# A minibinder against a YCII-related domain-containing protein

The binder covered a largely helical surface of a YCII-related domain-containing protein from Actinomycetota. Small alanine side chains lay at the middle of this patch, acidic residues lined its ends, and a proline-containing loop ran alongside it.

Target sequence: MKYMLIMRATQEAAEASQEMDFEEIINAMGAYNESLMDAGVLLAGEGLADAEEGFVVDFDAETPIVTDGPYGETHELFNGFWILEVASKEEAAQWASRAPLGPGSKLEVRRVTDECDFADFADNEYVQKEEGWREEQAARAEGKGAGGKG

Starting sequence of the 94-residue minibinder: SEEERIREEVRRLRREVIELLDYVEERGISLEKKAEELGMKAKSAYLIAYGRRVANVYYEHVKTSGRFDKEAYESWIKILRKKLRFLREAVRSQ

Backbone model:
Amino acid sequence: MKYMLIMRATQEAAEASQEMDFEEIINAMGAYNESLMDAGVLLAGEGLADAEEGFVVDFDAETPIVTDGPYGETHELFNGFWILEVASKEEAAQWASRAPLGPGSKLEVRRVTDECDFADFADNEYVQKEEGWREEQAARAEGKGAGGKG
Amino acid sequence: SEEERIREEVRRLRREVIELLDYVEERGISLEKKAEELGMKAKSAYLIAYGRRVANVYYEHVKTSGRFDKEAYESWIKILRKKLRFLREAVRSQ
Repeated sequence: MKYMLIMRATQEAAEASQEMDFEEIINAMGAYNESLMDAGVLLAGEGLADAEEGFVVDFDAETPIVTDGPYGETHELFNGFWILEVASKEEAAQWASRAPLGPGSKLEVRRVTDECDFADFADNEYVQKEEGWREEQAARAEGKGAGGKG
Repeated sequence: SEEERIREEVRRLRREVIELLDYVEERGISLEKKAEELGMKAKSAYLIAYGRRVANVYYEHVKTSGRFDKEAYESWIKILRKKLRFLREAVRSQ
């Protein structure tokens, strides 16, 4: 089963962590990521730049509207993510609980959909194609991961 | 072996860091003034909680990983020693 771990932090917590020793943050995250890799559960993981560098595309209007800056509804900001391949929800929770995150941070843990979630539409051309695309993407990531880490 | 000595050093330093963080929390010792002297603005509660998580993440890696990365482990030892020094100085400044 695949789970996405979504880092969320209040603006205050994100600012507090930026004022700490950044080398410590990098090394703690590195150790955690290596534990995930060694266990064979890490499919993907990335940090995100500051939300101020981003933008939101809003589809409420007929022509989508682009607004620079963060999705400003909450003080909790999306800072990065992992995707894990694990045996159970309980295993996902155990890994999430080990993340080196400070107070005010949260991990939102969501199951990634798979072909079973689309079983009622198994005959749809794109449901079938997307399974092939995921297999192709996984093969590319495995090959790239073997040679790409610097 | 060199590998086992390095792994044991991480375990030892983690124990000392956790014990000192527990002491600081139990005694209500403020870390904020000492943190400011080092250019950090984090609250004591943040430093205590995050300090535990960092020490535990290194410990869990050393405990469970079959992979040995000497340079990484030595970097963690350096960080844990720096943290011990910080905590000892904060306690001494009471």

All structures, and every gain, loss or lack of effect described here, were computed rather than measured. Each trial made a substitution in the parent sequence, the best binder up to that point, and was judged against it.

## The central helical face

Trial 1 made Y58F in binder helix 3, where the tyrosine lay against target N27, A28 and A31 and hydrogen-bonded to the A28 backbone. Computationally, the binder carrying Y58F bound far more favorably than the parent sequence, and the substitution was carried forward. Phenylalanine kept the packing without the hydrogen bond. The ring was probably the useful part, while burying a hydroxyl against this helix may have cost more than its bond repaid.

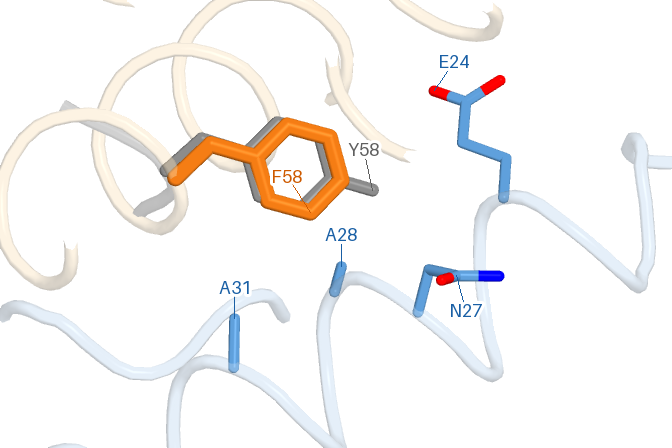
Y58F, with the old side chain in gray, the new one in orange and target E24, N27, A28 and A31 in blue. Dashes in these pictures mark polar contacts in a single prediction; the description keeps to bonds found in a majority of the models.

Trial 2 made I79H in binder helix 4, replacing an isoleucine that rested on target E24 and N27. This substitution was predicted to worsen binding greatly and was dropped. Histidine touched target E23 and E24 and hydrogen-bonded to N27, but packing was lost between binder V57 and target A28, and between binder W76 and target N27. The polar ring may have unsettled the neighboring nonpolar contacts.

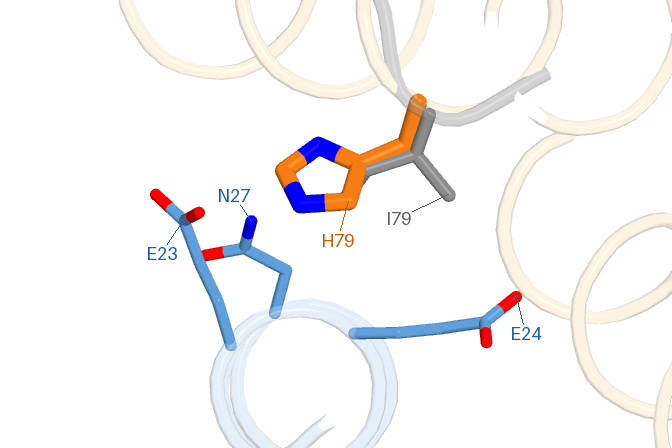
I79H beside target E23, E24 and N27.

Trial 3 made V57N in binder helix 3, where valine sat among target A28, A31, Y32 and P100. The prediction marked V57N as probably a much worse binder, so valine stayed. Asparagine retained only target Y32, although binder M40 now reached target M20. An amide was likely a poor match for this mostly nonpolar hollow.

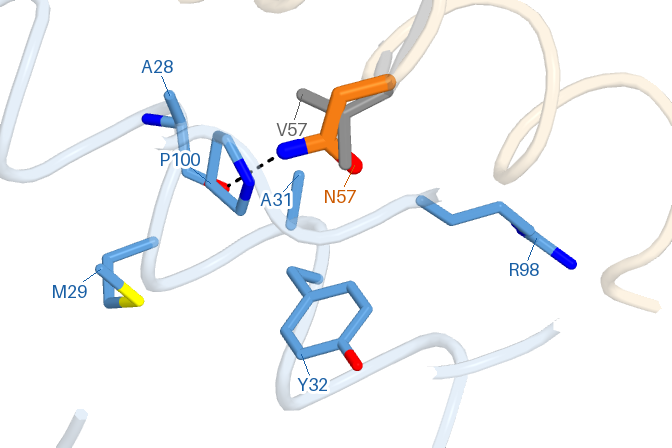
V57N among target A28, M29, A31, Y32, R98 and P100.

Trial 4 made H61D, a turn further along, where histidine leaned on target A31 and E34 and hydrogen-bonded to E34. Against the target, the H61D variant was computed to perform far worse than the parent sequence and was discarded. It could not be placed reliably on the target, so its contacts were unknown. Repulsion between aspartate and target E34 and D38 was a plausible cause.

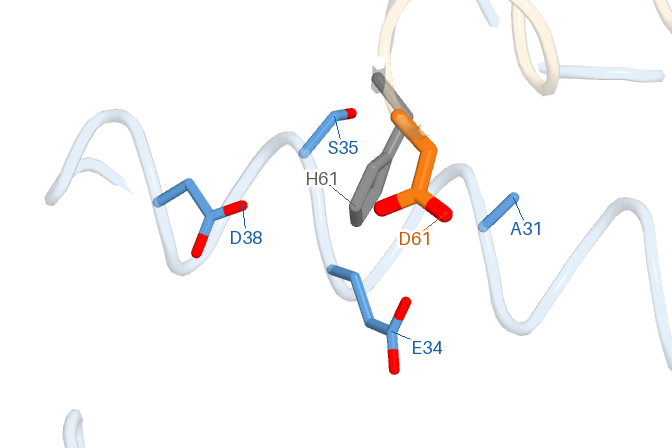
H61D near target A31, E34, S35 and D38.

## Helix 3 between the target's helix and loops

Trial 5 made Y50N, replacing a tyrosine that spanned target E24 and I25 in the helix and L101 in the loop. The computational read on Y50N was a large loss in affinity, and it was not kept. No dependable bound arrangement emerged. Asparagine was probably too short and polar to bridge these surfaces as the ring had.

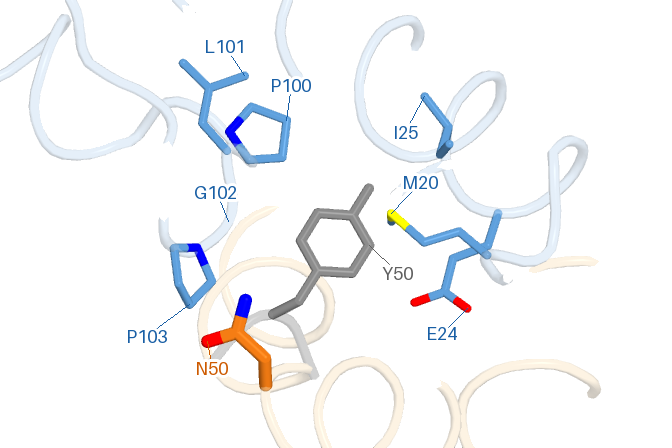
Y50N with target M20, E24, I25 and loop residues P100 to P103.

Trial 6 made A45S near the start of binder helix 3, where alanine only grazed target P103. Put simply, A45S was predicted to make the binder stick more tightly, and it joined Y58F in the parent sequence. Serine had no persistent target contact, but binder Y46 now met target A16, and binder H61 met target S35. Any benefit was presumably indirect, perhaps a small shift in how the helix sat.

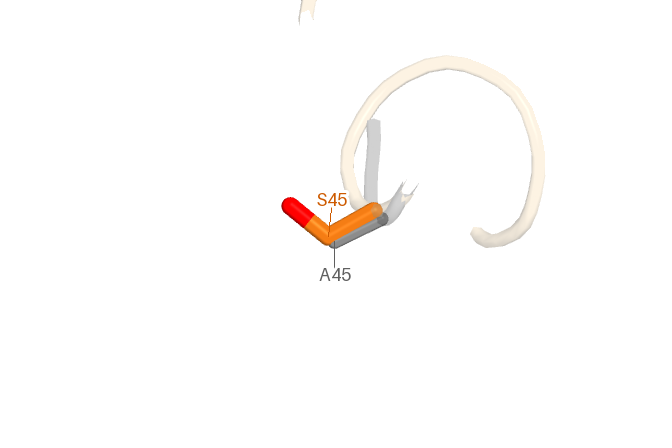
A45S, with no target residue near enough to be drawn.

Trial 7 made V57A at the valine nestled against target A28, A31, Y32 and P100. Computationally, the binder carrying V57A bound far less favorably than the parent sequence and was set aside. Alanine reached only target A28. Together with V57N, this suggested that the hollow needed a side chain both nonpolar and large enough to fill it.

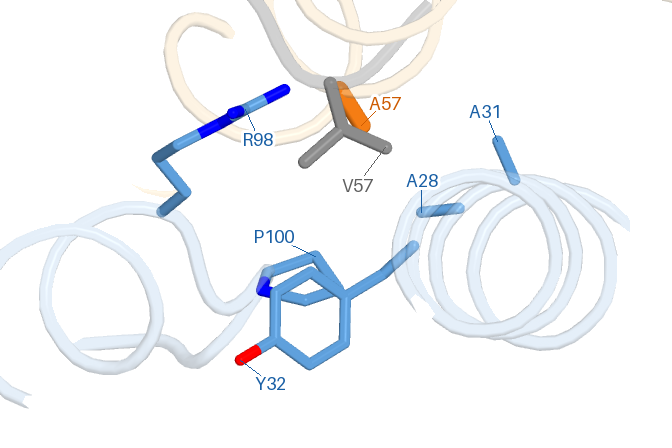
V57A among target A28, A31, Y32, R98 and P100.

Trial 8 made Y50W at the tyrosine lying across target E24, I25 and L101. This substitution tended to worsen predicted binding, so tyrosine remained. Tryptophan contacted target M20, I25, P100 and L101 and hydrogen-bonded to E24, and further hydrogen bonds appeared elsewhere. However, binder V54 lost its packing with target A28, as did binder V57 with target A31. The larger ring may have lifted helix 3 off the central alanines.

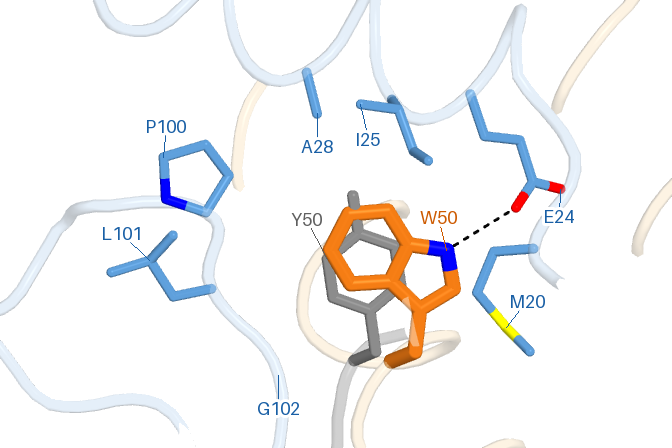
Y50W with target M20, E24, I25, A28, P100, L101 and G102.

## The alanine patch and its acidic border

Trial 9 made F58M, replacing the ring that covered target N27, A28 and A31. The calculation labeled F58M as probably a worse binder, and it was dropped. Methionine held only target N27, and binder H61 lost its contact with target A31. A flexible chain apparently covered the alanines less well than a flat ring.

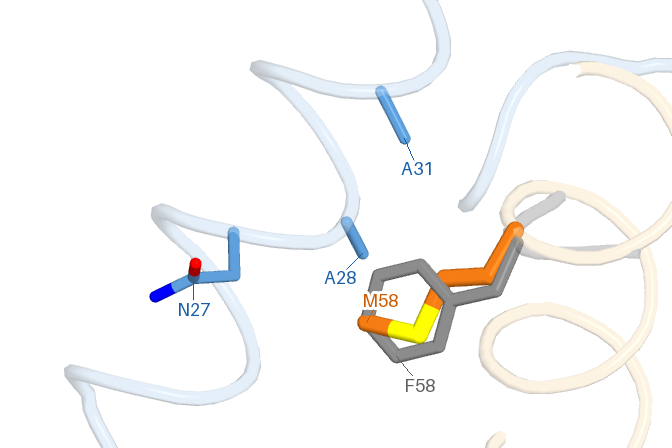
F58M facing target N27, A28 and A31.

Trial 10 made F58L at the same ring over target N27, A28 and A31. Against the target, the F58L variant was predicted to perform far worse than the parent sequence and was not retained. Leucine merely brushed those residues, and new contacts elsewhere, including a hydrogen bond from binder S75 to target N27, did not compensate. Hydrophobicity alone seemed insufficient without the ring's reach and shape.

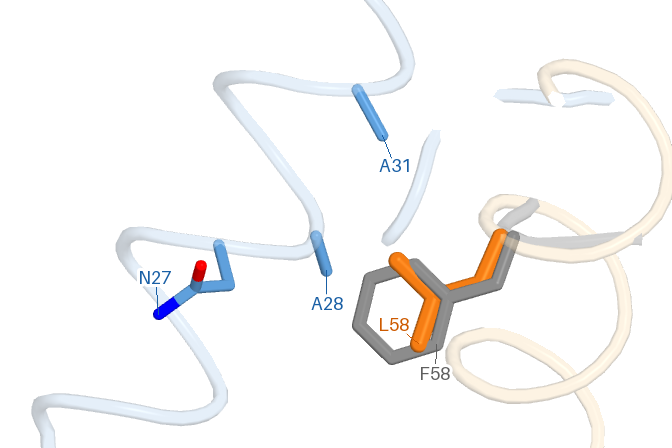
F58L facing target N27, A28 and A31.

Trial 11 made K82M in binder helix 4, where lysine formed a salt bridge with target D21. The computed verdict on K82M was probably no real difference in affinity, so lysine stayed. Methionine found no lasting partner, while binder E60 gained a salt bridge with target R98 and binder W76 a hydrogen bond to target N27. These may have offset the loss, or the original bridge may have been worth little, as is common near solvent.

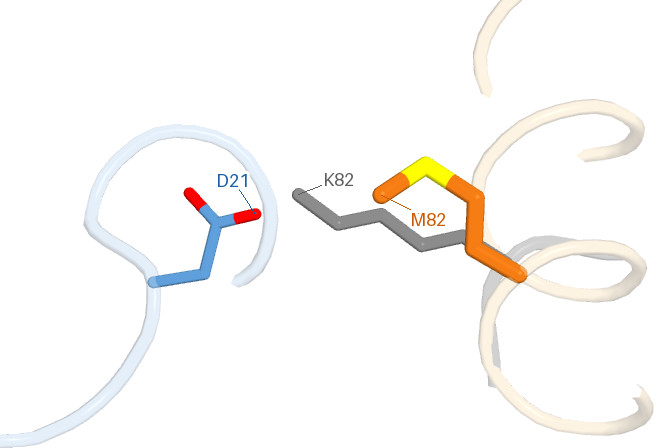
K82M beside target D21.

Trial 12 made F58R, exchanging the phenylalanine that rested on target N27, A28 and A31. Put simply, F58R was expected to make the binder stick far less tightly, and it was rejected. The model gave no trustworthy placement from which to read contacts. A charged group was probably costly to bury against alanines that offered it no partner.

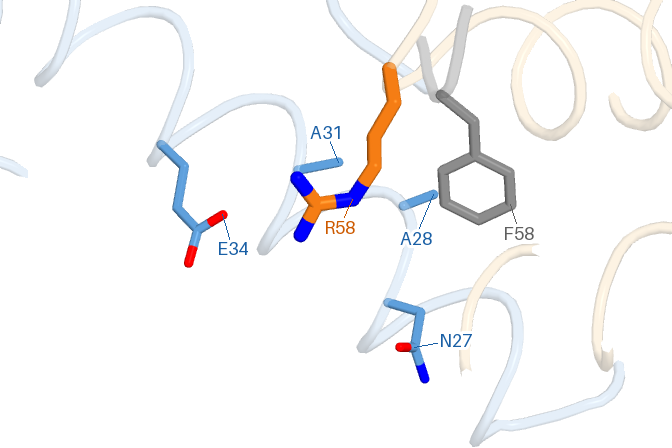
F58R laid onto the parent sequence's pose, with target N27, A28, A31 and E34.

## The rim of the interface

Trial 13 made Y46T early in binder helix 3, where tyrosine touched target A16, M20, G102 and P103. Computationally, the binder carrying Y46T bound less favorably than the parent sequence, so tyrosine was kept. Threonine only skimmed target M20 and P103, and binder L47 also lost target M20. The short side chain likely could not span the gap between these target segments.

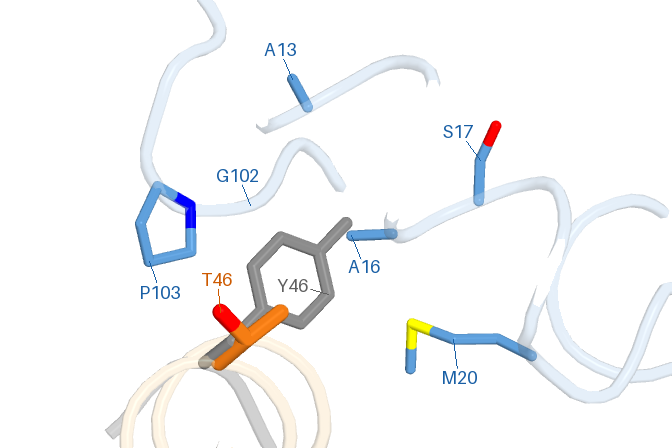
Y46T with target A13, A16, S17, M20, G102 and P103.

Trial 14 made A42V in the binder loop before helix 3, where alanine had only glancing contact with target M20. This substitution was predicted to improve binding and entered the parent sequence. Valine settled against target E19, while binder K41 traded its packing on that residue for a backbone hydrogen bond. Binder W76 gained a hydrogen bond to target N27, and binder H61 lost target S35. The added bulk probably seated the loop better.

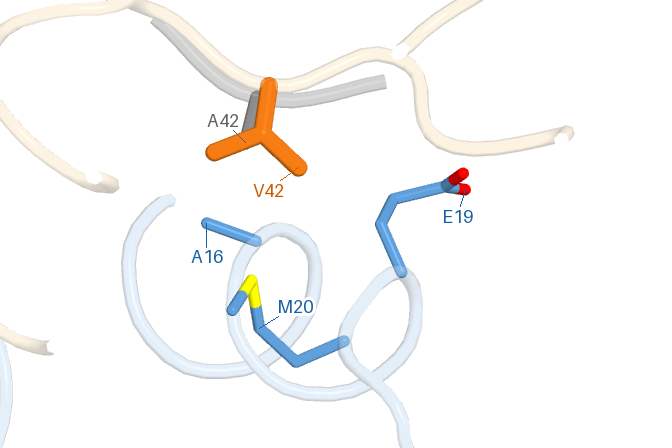
A42V near target A16, E19 and M20.

Trial 15 made K78R in binder helix 4, at a lysine with no consistent target partner. The prediction classed K78R as probably neutral, and it was not adopted. Arginine just reached target E23, which binder I79 now also touched. The position seemed too peripheral for an exchange of positive side chains to matter.

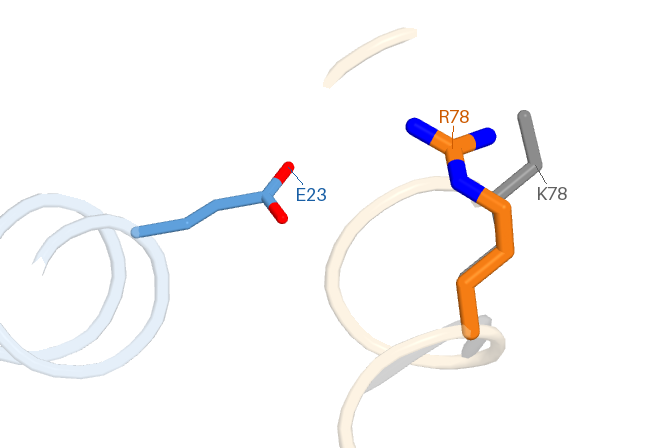
K78R beside target E23.

## Along binder helix 3

Trial 16 made S45A, restoring the starting residue where serine now lightly touched target P103. Against the target, the S45A variant was computed to perform on par with the parent sequence, which kept its serine. Alanine made the same faint contact. The contacts did not explain why serine had helped earlier yet was dispensable here, leaving its contribution uncertain.

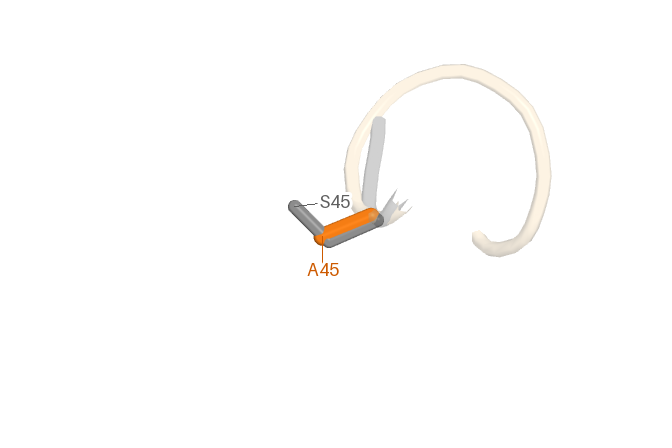
S45A, with no target residue near enough to be drawn.

Trial 17 made F58Y, returning the hydroxyl to the ring over target N27, A28 and A31. The modelled result for F58Y was a probable loss in affinity, so phenylalanine stayed. Tyrosine regained its hydrogen bond to the target A28 backbone, but binder H61 lost its packing on target A31 and its hydrogen bond to target E34. Binder K41 also lost its bond to target E19. As in trial 1, the hydroxyl appeared to cost more than it contributed.

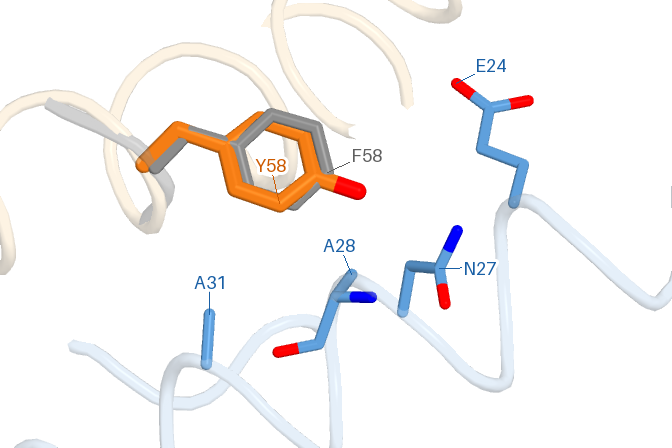
F58Y with target E24, N27, A28 and A31.

## The whole interface

The best design carried A42V/A45S/Y58F and was predicted to bind far better than the starting sequence, with a confidently modelled interface.

Final sequence: SEEERIREEVRRLRREVIELLDYVEERGISLEKKAEELGMKVKSSYLIAYGRRVANVFYEHVKTSGRFDKEAYESWIKILRKKLRFLREAVRSQ

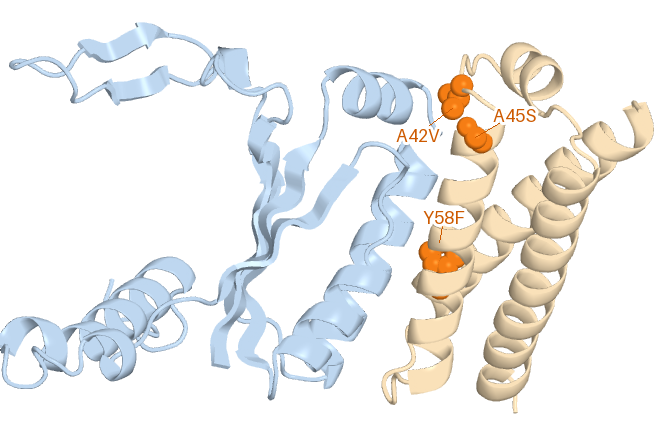
The final complex, with the target in pale blue, the binder in pale orange and the A42V/A45S/Y58F side chains as orange spheres.

The predictions favored a closely fitted, largely nonpolar face on binder helix 3. Phenylalanine suited position 58, over target N27, A28 and A31, and valine suited 57, beside target Y32 and P100. Tyrosines at binder positions 46 and 50 linked the target's helical region to its loop. Around this core, the predictions preferred binder H61 beside target E34, binder I79 on target E24 and N27, and binder V42 against target E19. Binder positions 78 and 82 tolerated the substitutions tried, and serine at 45 gave no consistent advantage.

The changes to avoid, by these predictions, were smaller side chains at binder positions 46, 50 and 57, a bulkier ring at 50, polar replacements at 57 and 79, and negative charge at 61. At 58, both losing the ring and adding a hydroxyl were disfavored. Extra hydrogen bonds did not make up for lost packing on the target's central alanines.